# A two-helix minibinder against a Streptomyces carrier domain

The target, a carrier domain-containing protein from Streptomyces: MEQADIADAVREVVREIVPQASEVEEGVLLSSLGLDSLASVELTLRLEDRFGVVFEDDEMAFEHFESVGSIVELLSAKNLA

The starting design, a 65-residue minibinder: LEFYKRVIRRLRRRLRELYLQFERSDDEEERREIRRLIDITFAEFQEWMMAYQRAKALARLRAAQ

The predicted pose of the binder on its target:
């Protein structure tokens, strides 16, 4: 899966959970758009399901999930394996 | 470091279970209680993740000496 396709898919998942974030820049903090604990759990689960991955404990560091850009970087690294 | 990872793994599993319960529930009061439990458990998860990252950084620093 190409990195541009990864970014599109991540934005789709984020849009489903945080609708006001549908056209957000990749660097914008998702917490500033209203991502709470429930939505954070949902996000990680949907990403695992959407991309067919299992996030390792090391990968659950909050800097990896703070923005769309951070999520794309994490998934791109896993996809190249 | 494995102890931290085990606690984190247990908390992740609990969060997943709570989320699924939340999604299945039709009762507004039950959903509110489950959400409260998610908030508490997520806070614990965040605390353990921070402690794990600190422990990992210290181990890396000691290995560099």
């Amino acid at each position: 899966m190409e990195q541009a396709d990864i970014a599109d898919a991540v934005r789709e998942v984020v849009r489903e959970i945080v609708p006001q974030a549908s056209e957000v820049e990749e660097g914008v903090l998702l917490s500033s758009l209203g991502l709470d604990s429930l939505a954070s759990v949902e996000l990680t689960l949907r990403l695992e399901d959407r991309f067919g991955v299992v996030f390792e404990d090391d990968e659950m560091a909050f800097e990896h999930f703070e923005s769309v850009g951070s999520i794309v970087e994490l998934l791109s690294a896993k996809n190249l394996a | 470091l494995e102890f931290y990872k085990r606690v984190i793994r247990r908390l992740r599993r609990r969060l997943r279970e709570l989320y699924l319960q939340f999604e299945r529930s039709d009762d507004e009061e039950e959903r509110r209680e489950i959400r409260r439990l998610i908030d508490i458990t997520f806070a614990e998860f965040q605390e353990w993740m921070m402690a794990y990252q600190r422990a990992k950084a210290l181990a890396r620093l000691r290995a560099a000496q």

The site on the target combined a hydrophobic helical face (Leu38, Val41, Leu45), a polar edge (Asp36, Ser37, Ser40), the acids Glu42 and Glu48, and a stretch from Phe55 to Phe62 containing Asp57, Asp58 and Met60. The binder laid two helices across it. All structures and effects on binding described here came from computation, not experiment.

Each candidate was built on the incumbent, the best design so far, and its mutations were carried forward only if it took that place.

## Helix 1 and the target's helical face

The first candidate changed tyrosine 19 to leucine, phenylalanine 42 to tyrosine and arginine 54 to glutamate. Relative to the starting design, predicted affinity was lowered. Leu19 still touched the target's Val41, Glu42 and Leu45 but lost the tyrosine's packing on Leu38 and its hydrogen bond to Glu42. Binder Tyr42 added a contact with target Val41, and position 54 made no steady contact in either form. The loss could not be assigned to one mutation.

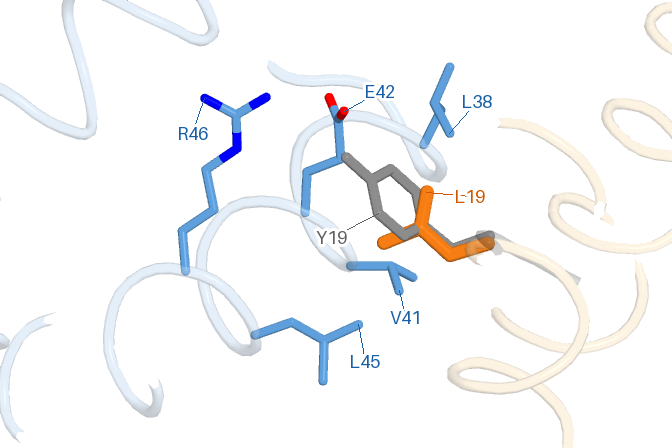
Tyrosine 19 to leucine near target Leu38, Val41, Glu42 and Leu45, with the old side chain gray, the new one orange and target residues blue. Each close-up shows one of several predicted models, with close polar atoms joined by dashes; only those that persist from model to model count as bonds in the text.

With arginine 12 to leucine and isoleucine 38 to valine, computed affinity was far lower, and no reliable complex emerged. Arg12 had formed salt bridges with target Glu48 and Asp57, hydrogen-bonded to the Phe55 backbone and rested on Met60. Leucine can supply none of those polar interactions, a likely cause, although valine also trimmed a side chain lying against target Ser37 and Leu38.

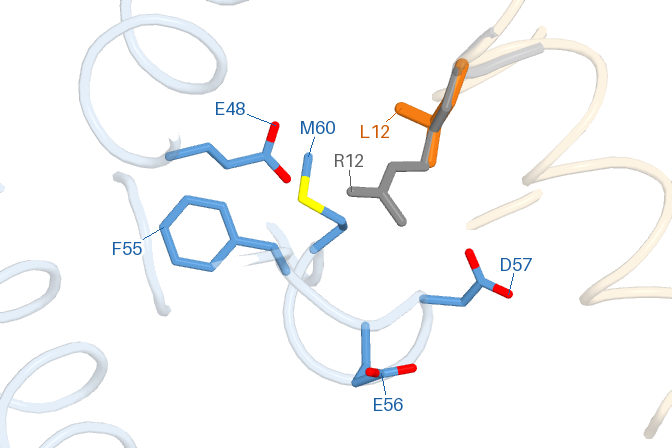
Arginine 12 to leucine, overlaid on the earlier pose, with target Glu48, Phe55, Asp57 and Met60.

Changing lysine 5 to arginine, arginine 16 to phenylalanine and phenylalanine 42 to leucine greatly weakened predicted binding. Lys5 had only grazed target Asp57 and Asp58, whereas Arg16 had lain on Leu45, and Phe42 on Ser37 and Ser40. The model could not place this candidate with confidence, leaving the cause unresolved.

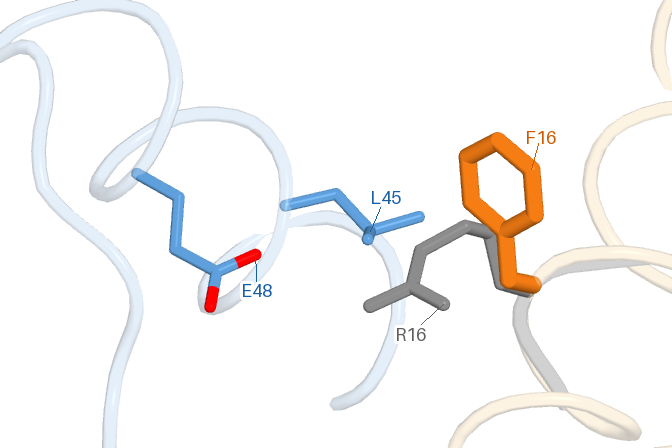
Arginine 16 to phenylalanine, overlaid on the earlier pose, with target Leu45 and Glu48.

## Around the target's Met60

When phenylalanine 45 went to leucine and methionine 49 to valine, the incumbent was outperformed in predicted binding, and this candidate replaced it. Binder Leu45 gave up the ring's contact with target Met60, while Val49 kept Met60 and Ala61 and added Asp58. The binder's unchanged Gln46 now hydrogen-bonded to the backbone of target Met60 and Phe62 and touched Ala61. Smaller side chains may have let helix 2 settle close enough for glutamine's amide to reach the main chain.

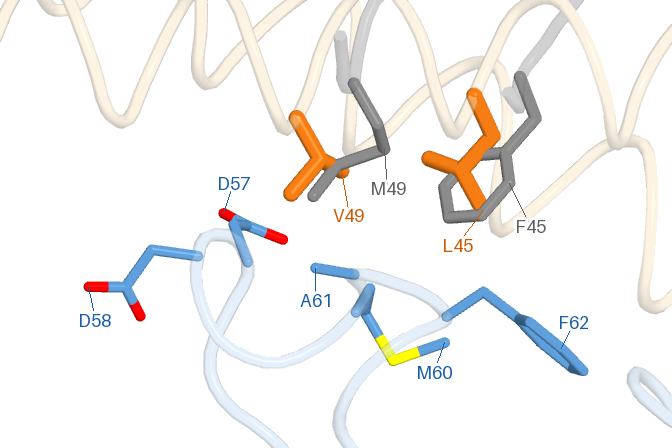
Methionine 49 to valine and phenylalanine 45 to leucine, with target Asp58, Met60, Ala61 and Phe62.

The next candidate carried arginine 12 to glycine, isoleucine 38 to threonine and tyrosine 52 to asparagine. Its modelled affinity was lowered. Gly12 lost the arginine's polar network, Asn52 fell away from target Asp58, and Thr38 kept the isoleucine's partners. Binder Arg9 also lost its salt bridge to target Asp57. Arg16, however, took over the bonds to target Glu48 and Phe55, which perhaps cushioned the loss.

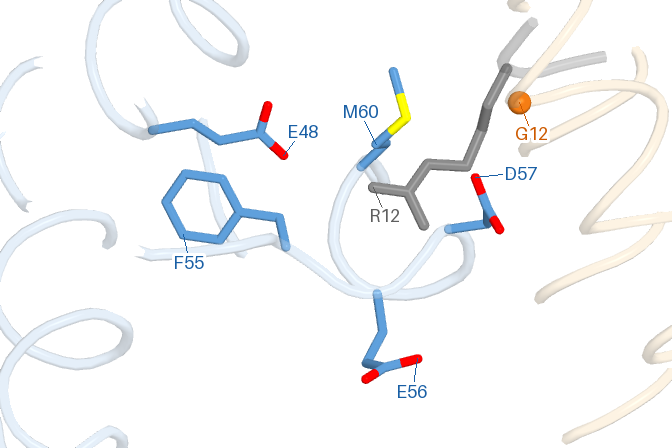
Arginine 12 to glycine, with target Glu48, Phe55, Asp57 and Met60.

## Positions 19 and 49 and their neighbours

For tyrosine 19 to arginine, phenylalanine 22 to leucine and aspartate 39 to glutamate, predicted affinity was much lower, with no dependable binding arrangement. Tyr19 and Phe22 had both covered target Leu38, and Asp39 had hydrogen-bonded to Ser37. Although arginine might pair with target Glu42, its charge was plausibly a poor match for the surrounding hydrophobic face.

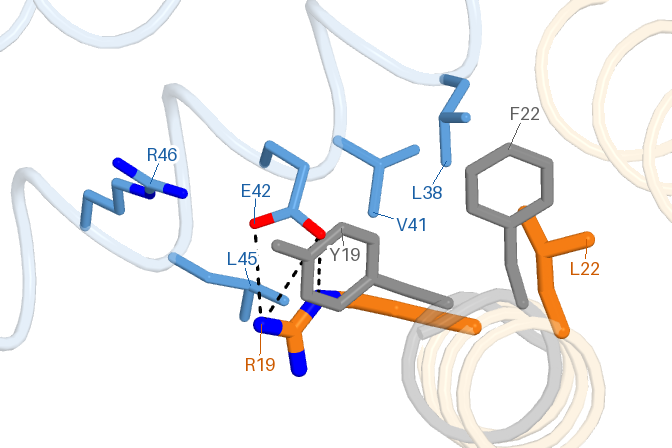
Tyrosine 19 to arginine and phenylalanine 22 to leucine, with target Leu38, Val41, Glu42 and Leu45.

Tyrosine 19 to isoleucine, together with valine 49 to alanine, sharply weakened computed binding. Ile19 retained the tyrosine's packing partners but not its hydrogen bond. Ala49 made no steady contact, and binder Gln46 lost its hold on the target's Met60 backbone and Ala61. A lone methyl group seemed too small for the space valine had filled.

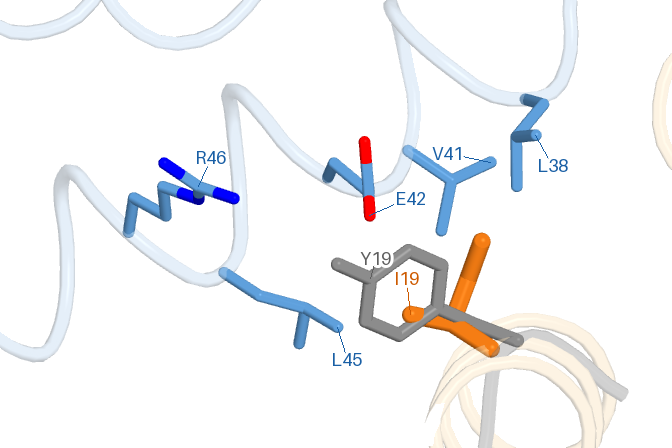
Tyrosine 19 to isoleucine, with target Leu38, Val41, Glu42 and Leu45.

Once isoleucine 8 became lysine and valine 49 became serine, the incumbent was by far the better predicted binder. Ile8 had rested on target Asp57, and Val49 on Asp58, Met60 and Ala61; their replacements merely brushed Ala61. Binder Arg12 let go of target Asp57 and Phe55, and Gln46 of the Met60 backbone. Replacing nonpolar packing with polar groups apparently unseated this end of the interface.

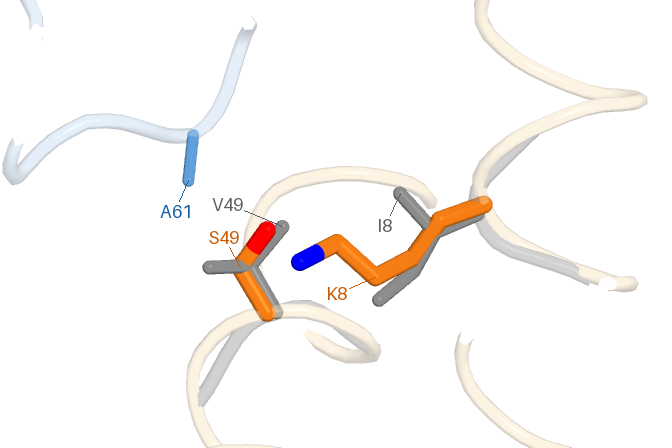
Valine 49 to serine and isoleucine 8 to lysine near target Ala61, with the old binder overlaid on the new pose.

Valine 49 to leucine came next, paired with tyrosine 52 to phenylalanine. Expected affinity fell below the incumbent's. Phe52 still lay on target Asp58, but Leu49 touched only Met60, and Gln46 lost its bonds to the target backbone. Those bonds had also been absent with methionine at 49, suggesting that longer side chains held the helix away.

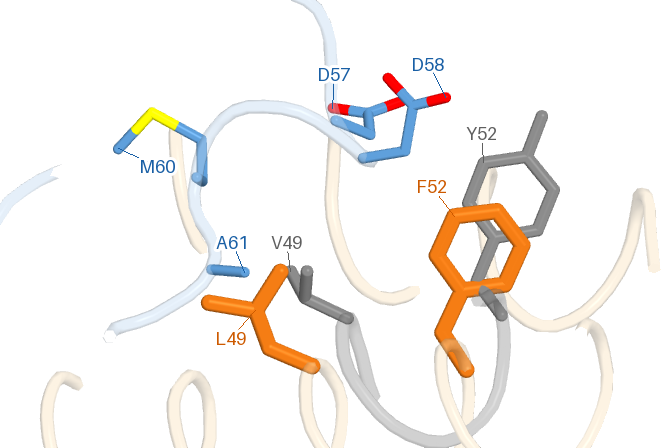
Valine 49 to leucine and tyrosine 52 to phenylalanine, with target Asp58, Met60 and Ala61.

## The target's acids and serines

The candidate with arginine 9 to lysine and tyrosine 52 to glutamine had lower predicted affinity. Lys9 kept the positive charge but not the salt bridge to target Asp57, and Gln52 scarcely reached Asp58. Binder Gln46 also slipped off target Ala61. Arginine's reach and the ring's broad surface may both have mattered.

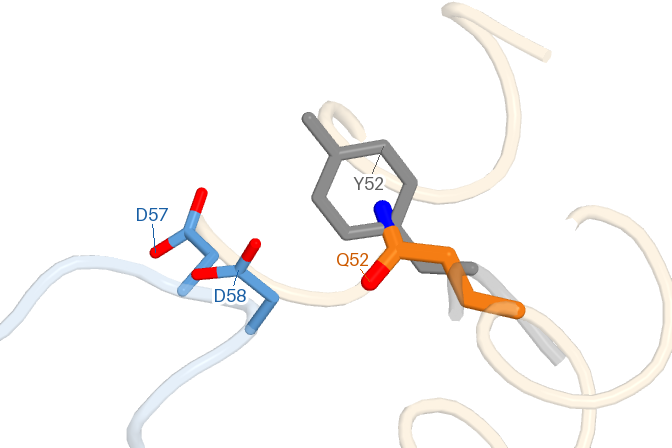
Tyrosine 52 to glutamine, with target Asp57 and Asp58.

Lysine 5 to arginine, glutamate 23 to lysine and phenylalanine 42 to tyrosine together improved predicted binding and became part of the incumbent. Arg5 made a salt bridge with target Asp57, which lysine had only skimmed. Lys23 hardly touched target Glu42 but removed a pairing of like charges. Binder Tyr42 stayed on target Ser37 and Ser40 and exchanged Phe62 for Val41. Better charge matching was a reasonable explanation, though no mutation was isolated.

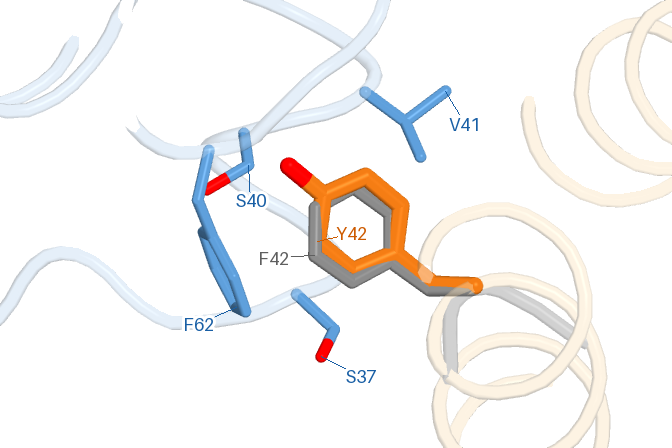
Phenylalanine 42 to tyrosine, with target Ser37, Ser40, Val41 and Phe62.

With arginine 12 changed to leucine and phenylalanine 22 to tryptophan, the incumbent remained much the stronger binder in the calculation. No trustworthy complex was found. A bulkier ring over target Leu38 could have contributed, but Leu12 had now given this result with different companions, pointing to the lost bonds with target Glu48, Phe55 and Asp57.

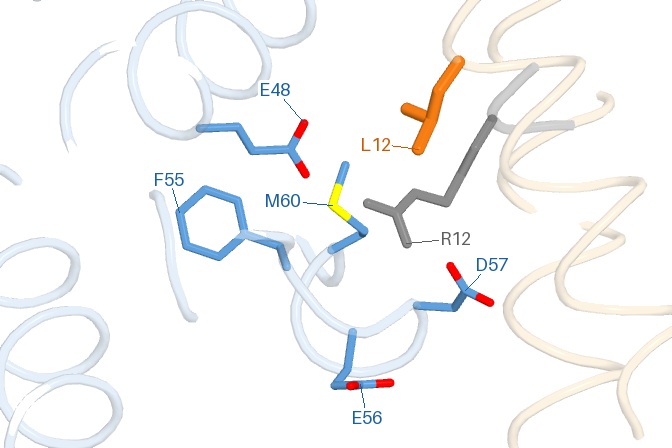
Arginine 12 to leucine, overlaid on the earlier pose, with target Glu48, Phe55, Asp57 and Met60.

## The surroundings of target Leu38 and Glu42

Another candidate combined isoleucine 8 to glutamate, tyrosine 19 to leucine and arginine 35 to tyrosine. Predicted affinity dropped steeply, and the binder's placement became uncertain. The mutations removed Tyr19's hydrogen bond to target Glu42 and Arg35's salt bridge to Asp36. They also put an acid where Ile8 had rested on target Asp57, making repulsion a plausible cause.

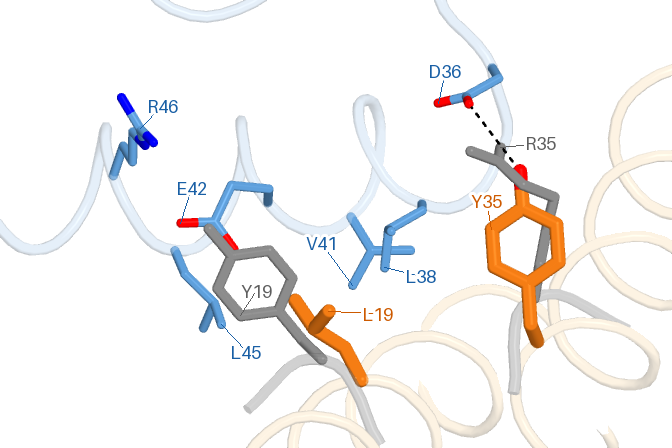
Tyrosine 19 to leucine and arginine 35 to tyrosine, with target Asp36, Leu38, Val41 and Glu42.

For tyrosine 19 to leucine with glutamine 53 to isoleucine, computed affinity was higher, giving a new incumbent. Leu19 touched only target Leu38 and Glu42, without a hydrogen bond. Ile53 traded glutamine's bond to the target's Asp58 backbone for packing on that residue, and binder Lys56 joined it there. The gain may have arisen around Asp58, since Leu19 had lost contacts and had also appeared in weaker candidates.

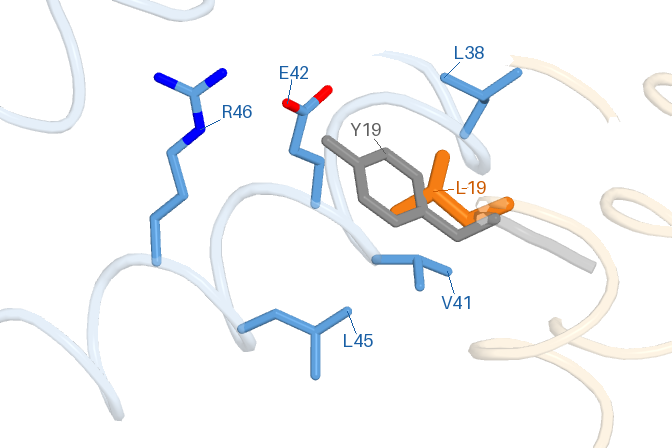
Tyrosine 19 to leucine, with target Leu38, Val41, Glu42 and Leu45.

Arginine 5 to asparagine and lysine 23 to glutamate had no clear effect on predicted binding and were not kept. Asn5 replaced the salt bridge to target Asp57 with a hydrogen bond. In the incumbent, Lys23 had paired with target Glu42 while lying near target Arg46; Glu23 brought back a like charge beside Glu42. These mixed surroundings may have left little preference for either sign.

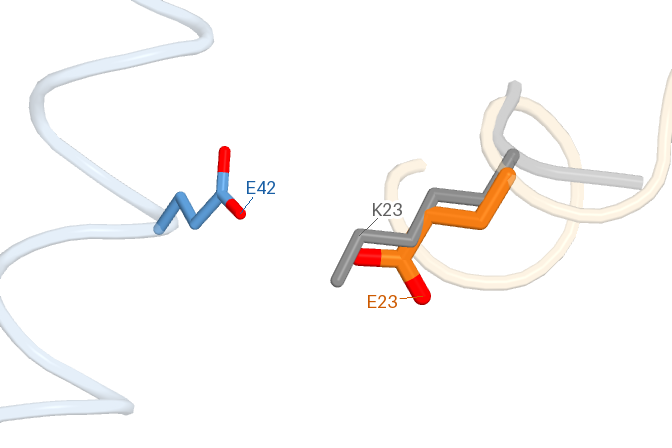
Lysine 23 to glutamate, with target Glu42.

## Helix 2, from target Asp36 to Asp58

When aspartate 39 went to glutamate and lysine 56 to arginine, the incumbent was roughly matched in predicted binding and stayed in place. Glu39 lay against target Ser37 instead of hydrogen-bonding to it. Arg56 reproduced lysine's packing and salt bridge with target Asp58, suggesting that either long cation could serve.

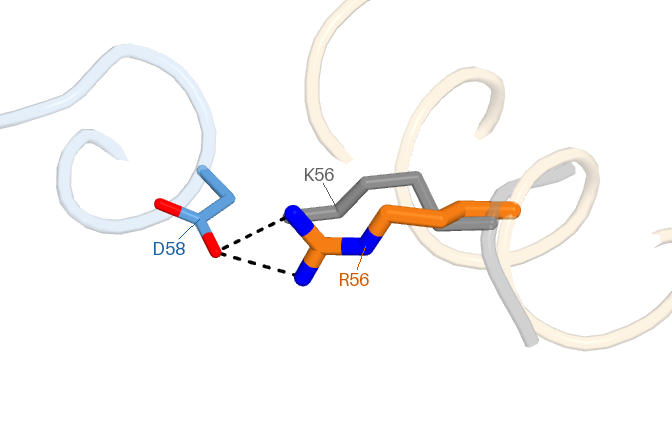
Lysine 56 to arginine, with target Asp58.

Leucine 15 to asparagine, isoleucine 53 to aspartate and lysine 56 to alanine formed the next candidate. Its modelled affinity was greatly lowered. Asn15 still touched target Val41, now with a polar group, while neither Asp53 nor Ala56 held Asp58. Binder Arg5 lost its salt bridge to target Asp57, and Gln46 its bond to the Met60 backbone. Removing a cation and adding an acid beside target Asp58 probably loosened the region.

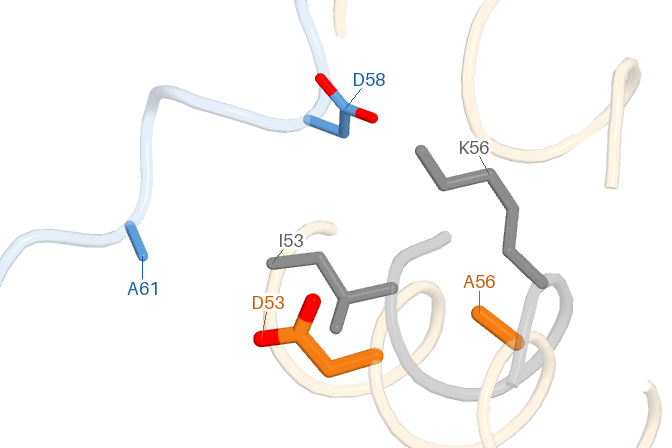
Isoleucine 53 to aspartate and lysine 56 to alanine, with target Asp58 and Ala61.

With arginine 35 to tyrosine and isoleucine 53 to leucine, predicted affinity was similar, and the incumbent was retained. Tyr35 replaced the salt bridge to target Asp36 with a hydrogen bond and packed against Asp36 and Leu38. Leu53 stayed on target Asp58, although Val49 and Lys56 no longer packed there. This tolerance of Tyr35, like the earlier acceptance of Leu19, strengthened the case against Glu8 in the candidate that combined them.

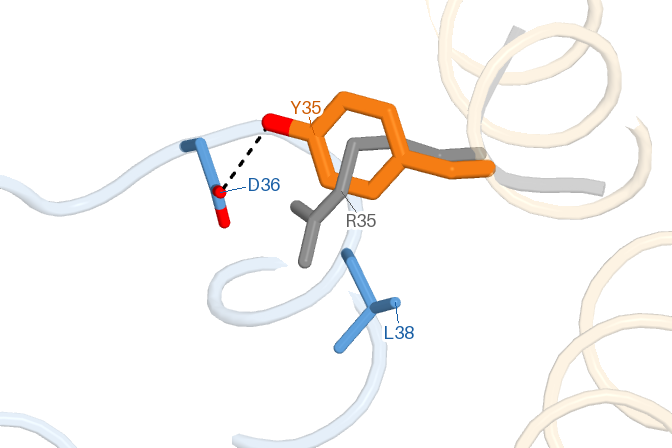
Arginine 35 to tyrosine, with target Asp36 and Leu38.

Changing leucine 19 to lysine, glutamine 46 to tyrosine and isoleucine 53 to lysine severely weakened predicted binding, leaving no credible bound structure. Charges replaced the nonpolar groups on target Leu38 and Asp58, and tyrosine lacked the amide that had bonded to the Met60 and Phe62 backbone. Any of these could have been responsible.

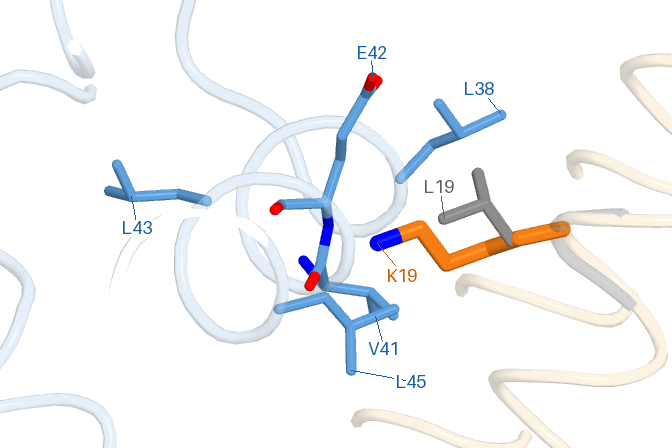
Leucine 19 to lysine, overlaid on the earlier pose, with target Leu38, Val41, Glu42 and Leu45.

## The whole interface

The best design overall was the candidate that introduced Leu19 with Ile53. It also inherited Arg5, Lys23, Tyr42, Leu45 and Val49. Its interface was modelled with confidence, and its predicted binding was far better than that of the starting design.

Its sequence: LEFYRRVIRRLRRRLRELLLQFKRSDDEEERREIRRLIDITYAELQEWVMAYIRAKALARLRAAQ

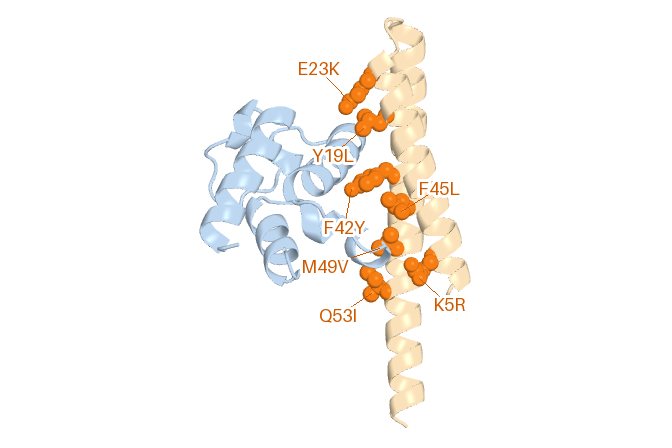
The final complex, with the target pale blue, the binder pale orange and side chains that differ from the start as orange spheres.

## What the target asked of a binder

The predictions, all from combined mutations, favored arginines on helix 1 facing the target's acids. Binder Arg12 linked target Glu48, Asp57 and the Phe55 backbone, with Arg9 and Arg5 also reaching Asp57 and Ile8 packing against it. Over the target's Leu38 and Val41, they favored uncharged, largely nonpolar cover from binder Leu15, Phe22, Ile38, an aromatic ring at 42, and leucine or tyrosine at 19.

On helix 2, they favored a close fit: valine at 49, accompanied by leucine at 45, with Gln46 bonding to the target's Met60 and Phe62 backbone. Target Asp58 was best served by tyrosine at 52, isoleucine or leucine at 53, and lysine or arginine at 56. Binder positions 5, 23, 35 and 39 allowed some latitude.

The computed results argued against replacing Arg12 or Gln46, making position 49 smaller or larger than valine, putting small polar residues at 52, or placing charges at 8, 19 or 53.